Target, a DUF3572 domain-containing protein from Hyphomicrobiales (possibly one domain of it): MALLRGKSSLTKQEAEMIGVAGLSYLASDPERIGRFLAVTGLGPENVRAAARDPSFLPALLDHLLANEKELVAFAEEMNLDPARVRTARDVLSPPVVL

Starting binder, a nanobody (VHH): QVQLVETGGGLVQPGGSLRLSCAASGFTFDVLYNGWARQVPGKGLEWVSYISSDGTALYQDSVKGRFTISRDNAKSTVYLQMNSLKPEDTAVYYCATIHFDDDTGLFRTSWGQGTQVTVSS

This is the structural model for those sequences.
Amino acid sequence: MALLRGKSSLTKQEAEMIGVAGLSYLASDPERIGRFLAVTGLGPENVRAAARDPSFLPALLDHLLANEKELVAFAEEMNLDPARVRTARDVLSPPVVL
Amino acid sequence: QVQLVETGGGLVQPGGSLRLSCAASGFTFDVLYNGWARQVPGKGLEWVSYISSDGTALYQDSVKGRFTISRDNAKSTVYLQMNSLKPEDTAVYYCATIHFDDDTGLFRTSWGQGTQVTVSS
């Protein structure tokens, strides 16, 4: 149970920390990282360039957010509130306003 | 083939300091992140800090201003300087790298064995 105290927000650094935790979670298990790479069409020939793109961590968080079982597992393993994962994704790549 | 060995854990009084070291061997040339995570028994793994390949360091809120991560590339060693330690910092501390495996070209996280840090009177 988390208590909200005063201002509630994530800085870009905090959001990036959650993104990197997500990458570590996926990259610790060949099946986890394999699913992510397959869905995003990444492989050995392009993953290095993709990993350095600013859109990489938001896309990785989208992958976790799209699979509730994996989102809950990630959040539980990393001692995170699942709601902070969506907040982090939005901080790293704000939605386009049209 | 990447191996990580942590040292520097131990028992310390509240307010004290420790310096953890993580020596790496078998490193690939393509490391994305070096970092430290901790685990309290019966709880999940909590990332504490990491440093990116370009040298940018990030910290969890609870350790900002108290912990400093650094890397000495010549020694293939990553450090975590922990100051103003509190009882809630008690955990097993693991170092990790997120890197590209030379054989597959894909992401891999390598973990050390962990070192116990206990902050107690």

The site was almost entirely helical. One target stretch ran from Gln13 to Ser28, with Met17, Val20 and Leu23 as its main hydrophobic side chains. Pro30, Ile33 and Leu37 followed, then the loop residue Pro44 and a nonpolar group formed by Val47, Ala51 and Phe56, bordered by Arg48 and Arg52. Glu77 and Met78 also contributed. Both chains are numbered sequentially, without an antibody numbering scheme.

In the starting design, which served as the first lead, the binder's CDR1 reached the target's Val20, Ala51 and both arginines. CDR2 lay mainly along target residues 13 to 20, and CDR3 spanned the surface from Leu23 to Phe56. The framework took part through the binder's Leu45, Trp47 and Asp61. All structures and binding outcomes described here are computational estimates, and none has been measured.

The first mutant, p.Tyr33Phe, removed the hydroxyl from a CDR1 tyrosine that rested on the target's Val20. It was expected to reduce affinity. Phe33 still touched Val20, and the binder's Asp102 even gained a salt bridge to the target's Arg48. The hydroxyl may have mattered, but it had shown no hydrogen bond to the target, so the contacts left the loss unexplained. The starting design remained the current lead.

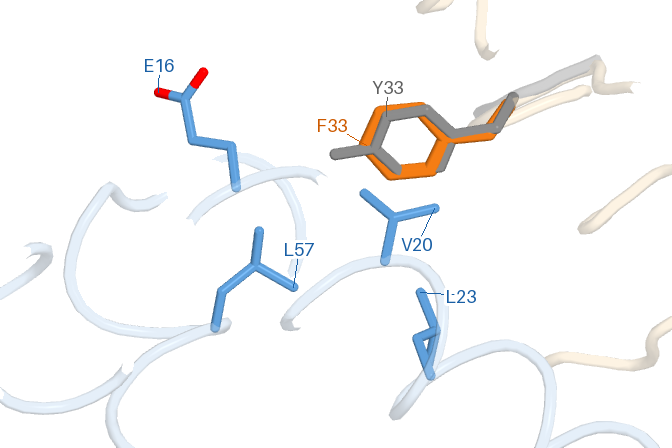
The p.Tyr33Phe mutation, with the old side chain in gray, the new one in orange and target residues Glu16, Val20, Leu23 and Leu57 in blue. Dashes in these pictures mark polar contacts in a single prediction; the description keeps to bonds found in a majority of the models.

Next door, p.Leu32Ile moved the branch point of a side chain that lay against the target's Ala51. Affinity was expected to stay about the same. Ile32 made no consistent contact with the target, suggesting that the touch on Ala51 had contributed little. The mutation was not kept.

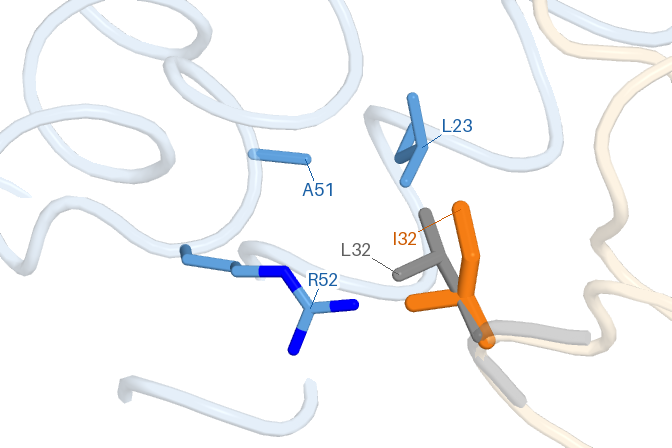
The p.Leu32Ile mutation beside target residues Leu23, Ala51 and Arg52.

In CDR3, p.Phe100Tyr added a hydroxyl to a ring lying on the target's Val47 and Arg48. This mutant was expected to enhance affinity and became the current lead. Tyr100 kept both partners while its neighbors shifted: the binder's Leu106 traded Pro44 for Ile33, and its Phe107 lost Leu23 and Ile33. A ring with a polar tip plausibly suits a border between nonpolar and charged residues, although no new hydrogen bond appeared to support that reading.

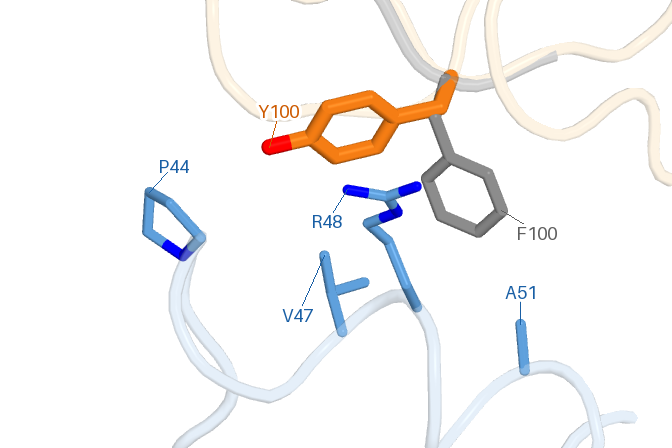
The p.Phe100Tyr mutation with target residues Pro44, Val47, Arg48 and Ala51.

The mutation p.Arg108Lys exchanged one positive side chain for another at a CDR3 position that only grazed the target's Ala27. No appreciable change in affinity was expected. Lys108 was just as peripheral, so the shape of the charged group probably mattered little. The current lead stood.

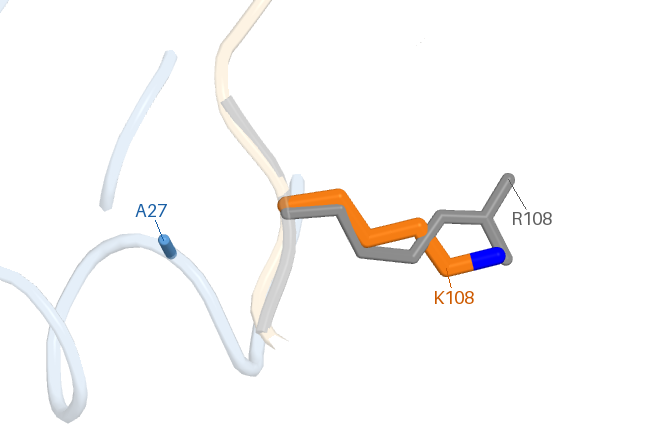
The p.Arg108Lys mutation near the target's Ala27.

In CDR2, p.Tyr59Ile replaced an aromatic residue that made only glancing contact with the target's Gln13 and Met17. Expected affinity was essentially unchanged. Ile59 brushed the same pair, while the binder's Gln60 picked up Met17 and its Trp47 lost Met78. The ring seemed dispensable, but replacing it offered no advantage and the mutation was dropped.

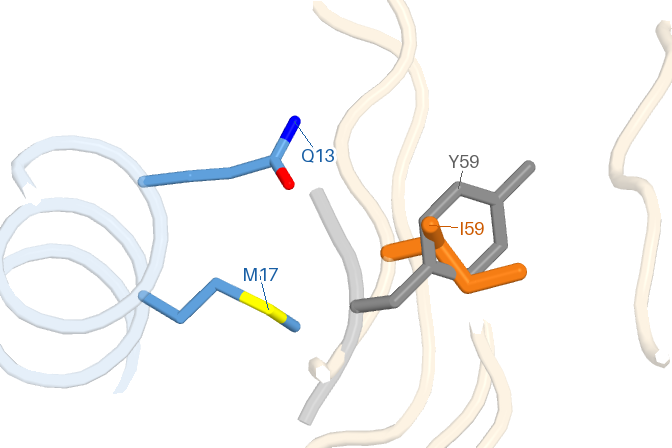
The p.Tyr59Ile mutation near target residues Gln13 and Met17.

The mutant p.Tyr50Lys/p.Gly105Asp/p.Thr109Lys introduced charges at three binder positions. Tyr50 had covered the target's Met17 and Val20, and Gly105 had skimmed Pro44 and Val47. Thr109 had sat against Ala27 and Ser28, with hydrogen bonds to Ser24 and the Ala27 backbone. The combination was expected to reduce affinity severely and was discarded. No reliable binding mode emerged, so there were no new contacts to read. Burying a charge against uncharged surface is costly because it must shed water without gaining a partner. That could have applied at any of these positions, and none could be singled out.

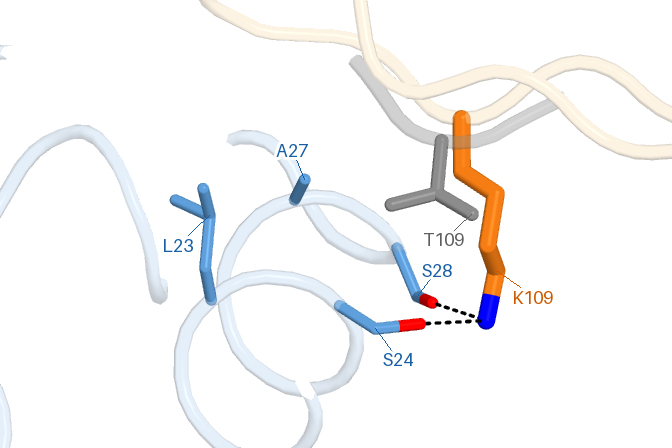
The p.Thr109Lys mutation of the triple mutant, with target residues Leu23, Ser24, Ala27 and Ser28.

With p.Tyr33Leu, an aliphatic side chain replaced the tyrosine, which in the current lead touched the target's Leu23 as well as Val20. A reduction in affinity was expected, and the lead was retained. Leu33 reached Val20 alone, and the binder's Trp47 lost Met78. The shorter side chain apparently covered less of the patch. Taken with the phenylalanine result, this suggested that hydrophobicity alone could not stand in for tyrosine.

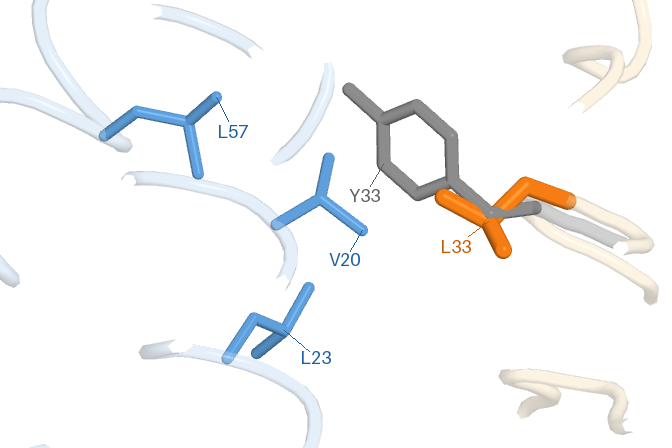
The p.Tyr33Leu mutation with target residues Val20, Leu23 and Leu57.

The CDR3 mutation p.Phe107Leu also swapped a ring for leucine, at a residue then in contact with the target's Val47 and Ala51. It was expected to enhance affinity, and it joined Tyr100 in the current lead. Leu107 kept Val47 and touched Phe56 in place of Ala51, while the binder's Leu106 let go of Ile33. A smaller, more flexible hydrophobic side chain may have settled into this part of the target more easily than a rigid ring.

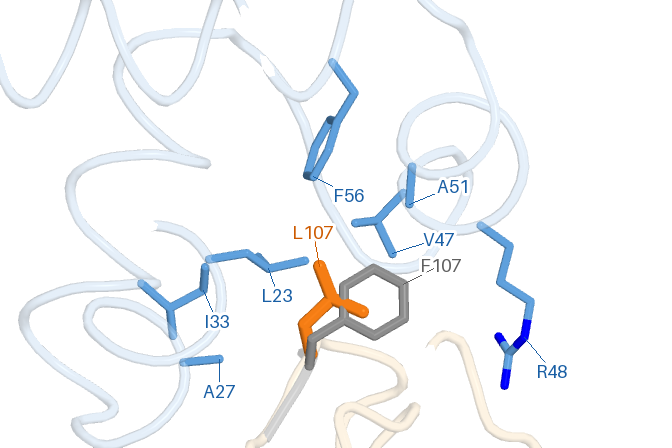
The p.Phe107Leu mutation among target residues Leu23, Ala27, Ile33, Val47, Arg48, Ala51 and Phe56.

The mutant p.Leu58Ser/p.Gly105Ser/p.Arg108Lys touched both CDR2 and CDR3. Leu58 had lain against the target's polar Gln13 and Glu16, Gly105 had just reached Pro44 and Val47, and Arg108 had grazed Ala27. Together the mutations were expected to enhance affinity, and all three entered the current lead.

Ser58 kept only Gln13, Ser105 packed against Pro44, and Lys108 stayed marginal. Elsewhere, the binder's Tyr50 gained a hydrogen bond to Glu16 and its Trp47 gained one to Ser24 while losing Met78. The binder's Leu106 moved from Leu37 to Pro30. Removing leucine from a polar surface may have made room for Tyr50 to bond, and Ser105 may have improved the fit of CDR3. Because p.Arg108Lys alone had been neutral in an earlier lead, the serines were the likelier contributors, but neither was isolated.

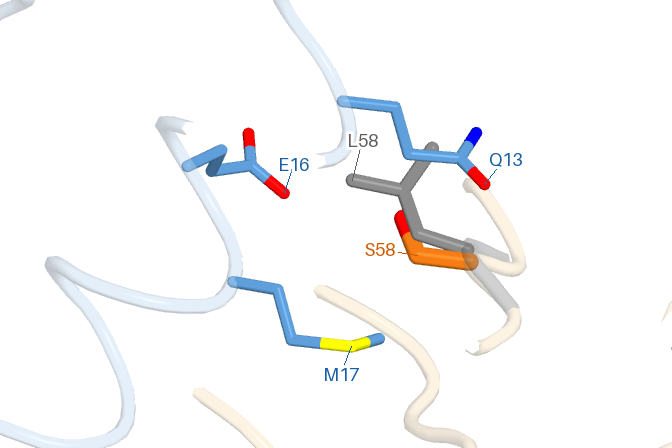
The p.Leu58Ser mutation of the triple mutant, with target residues Gln13, Glu16 and Met17.

The mutation p.Tyr33Ser put a small polar residue where the ring had covered the target's Val20 and Leu23. It was expected to reduce affinity sharply and was not adopted. Ser33 had no lasting target contact. The binder's Ser53 formed a hydrogen bond to Arg52 and its Leu106 shifted from Pro30 back to Leu37, but these changes apparently could not offset the lost packing. A hydroxyl without the ring beneath it seemed of little use.

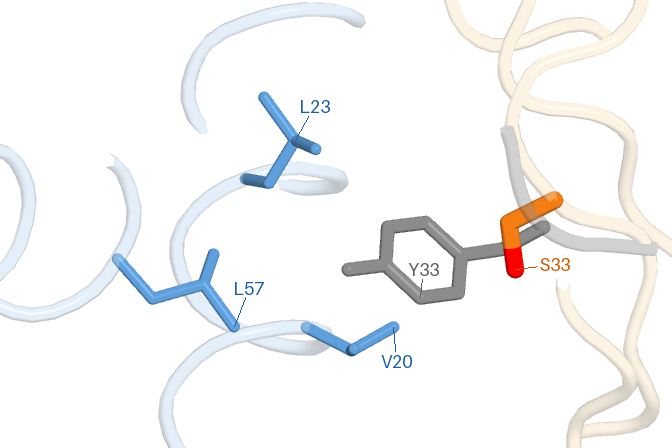
The p.Tyr33Ser mutation with target residues Val20, Leu23 and Leu57.

All three CDRs changed in p.Asp30Asn/p.Tyr59Ile/p.Leu106Phe. Asp30 had formed a salt bridge with the target's Arg48, the backbone of Tyr59 had hydrogen-bonded to Gln13, and Leu106 had rested on Pro30 and Ile33. Reduced affinity was expected for this mutant, leaving the current lead in place.

Neutral Asn30 lost the salt bridge and scarcely reached Arg48, Ile59 preserved the backbone bond, and Phe106 lay on Leu37 instead of the leucine's partners. The binder's Tyr50 lost its bond to Glu16 and its Trp47 lost Met17, although Ser53 bonded to Arg52. Since p.Tyr59Ile had earlier been neutral, the missing charge and the bulkier residue at 106 were the more plausible causes, in unknown proportion.

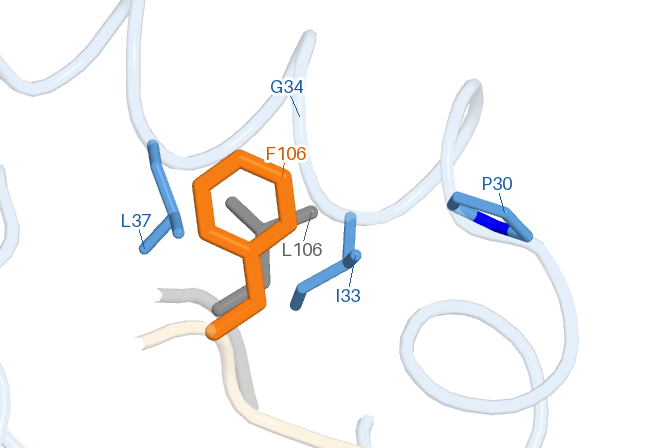
The p.Leu106Phe mutation of the triple mutant, with target residues Pro30, Ile33, Gly34 and Leu37.

In p.Leu107Ile, the leucine against the target's Val47 and Phe56 was exchanged for its isomer. This was expected to leave affinity much as it was. Ile107 made the same contacts, suggesting that aliphatic character and size counted for more than branching. Leu107 stayed in the lead.

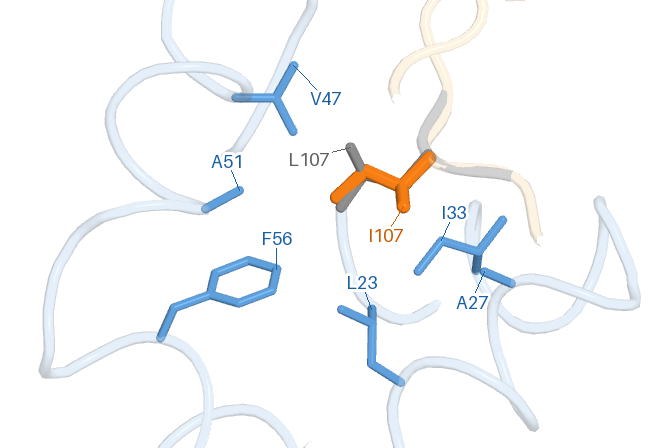
The p.Leu107Ile mutation among target residues Leu23, Ala27, Ile33, Val47, Ala51 and Phe56.

The mutation p.Thr109Ala trimmed a residue that touched the target's Ser24, Ala27 and Ser28 and hydrogen-bonded to the backbones of Ser24 and Ala27. The expected effect on affinity was negligible. Ala109 lost both serines but kept its packing on Ala27 and the main-chain bond to it. The threonine's hydroxyl therefore seemed to add little, perhaps because bonding to the target merely replaced bonding to water. The lead kept Thr109.

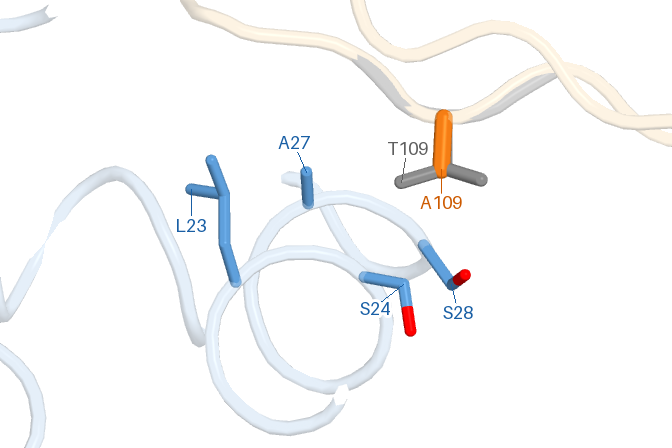
The p.Thr109Ala mutation with target residues Leu23, Ser24, Ala27 and Ser28.

A polar side chain was placed in CDR2 by p.Tyr59Asn, where the tyrosine had bonded to the target's Gln13 through its backbone. Affinity was expected to remain comparable, and the lead did not change. Asn59 lost that bond and only brushed Gln13 and Met17. Meanwhile, the backbone of the binder's Val31 bonded to Arg52, and its Trp47 reached Val20. With isoleucine also tolerated, position 59 appeared to depend little on its side chain.

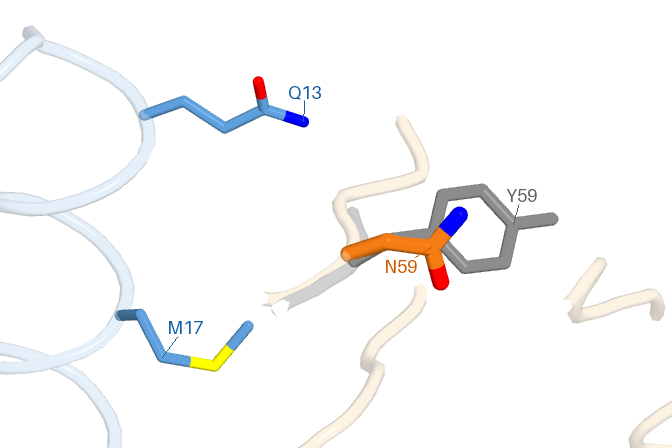
The p.Tyr59Asn mutation near target residues Gln13 and Met17.

The adjacent mutation p.Ser58Gly removed a side chain that touched the target's Gln13. It was expected neither to enhance nor to reduce affinity appreciably, and was not carried forward. Gly58 lay at the fringe of Gln13 and Met17. The binder's Val31 backbone and Ser53 bonded to Arg52, its Trp47 gained Val20, and its Leu45 lost Met78. Any benefit of serine at 58 thus probably came from its small size rather than its hydroxyl.

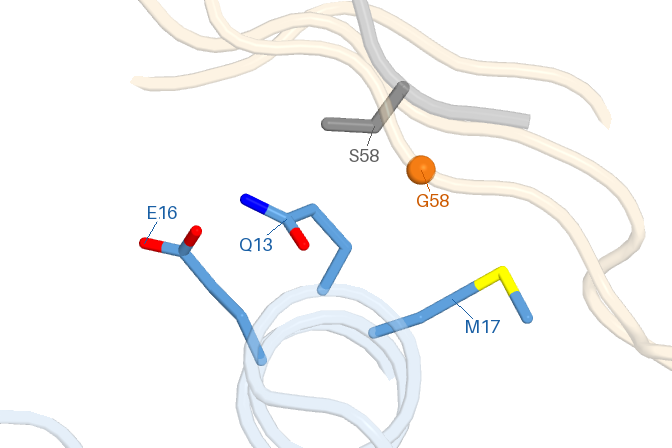
The p.Ser58Gly mutation with target residues Gln13, Glu16 and Met17.

The mutant p.Tyr33Gln set a long polar side chain in place of the ring on the target's Val20 and Leu23. A large reduction in affinity was expected, so the current lead stood. Gln33 touched Val20 but not Leu23, while the binder's Ser53 bonded to Arg52 and its Leu45 lost Met78. An amide was probably a poor match for this nonpolar patch. That reading fitted the series, in which the polar replacements cost more than the hydrophobic ones and none equaled tyrosine.

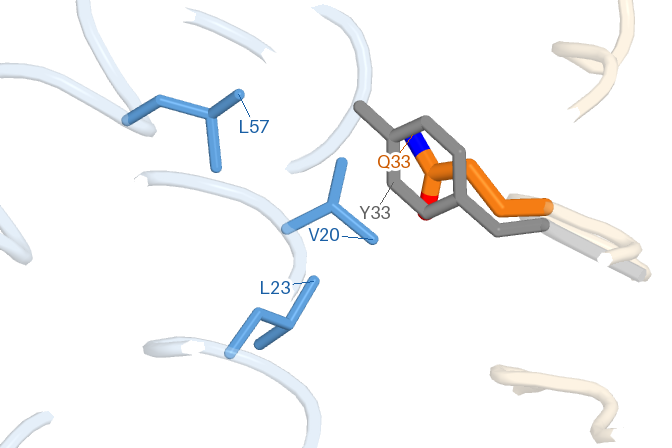
The p.Tyr33Gln mutation with target residues Val20, Leu23 and Leu57.

The best design overall was p.Leu58Ser/p.Phe100Tyr/p.Gly105Ser/p.Phe107Leu/p.Arg108Lys. Its interface was modelled with confidence, and its mutations were expected to enhance affinity greatly over the starting design.

Final binder: QVQLVETGGGLVQPGGSLRLSCAASGFTFDVLYNGWARQVPGKGLEWVSYISSDGTASYQDSVKGRFTISRDNAKSTVYLQMNSLKPEDTAVYYCATIHYDDDTSLLKTSWGQGTQVTVSS

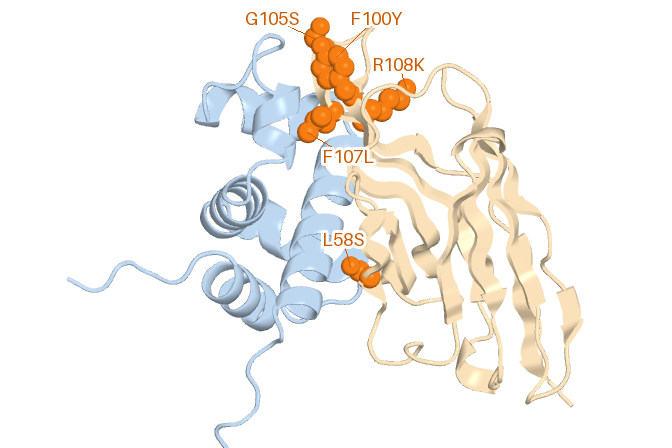
The final complex, with the target in pale blue, the binder in pale orange and the side chains that differ from the start as orange spheres.

Against this target, the predictions favored close coverage of the nonpolar patches by side chains of the appropriate size. The clearest preference was for tyrosine at binder position 33, over the target's Val20 and Leu23. In CDR3, they favored tyrosine at 100 against Val47 and Arg48, and leucine or isoleucine at 107 against Val47 and Phe56. Evidence from combined mutations pointed more tentatively to a small residue at 58, serine at 105 beside Pro44, leucine at 106 on Pro30 and Ile33, and aspartate at 30 paired with Arg48.

The modelled interface also rested on binder residues that were never varied alone. Tyr50 covered the target's Met17 and Val20 and bonded to Glu16, Trp47 lay on Met17, Ala21 and Ser24, Ile98 met Leu23 and Ser24, and Leu45 held Glu77 and Met78. Binder positions 32, 59, 108 and 109 tolerated the single substitutions tried. The predictions argued against replacing Tyr33, above all with a polar residue, against returning to phenylalanine at 100 or 107, and against placing charges at 50, 105 and 109 together.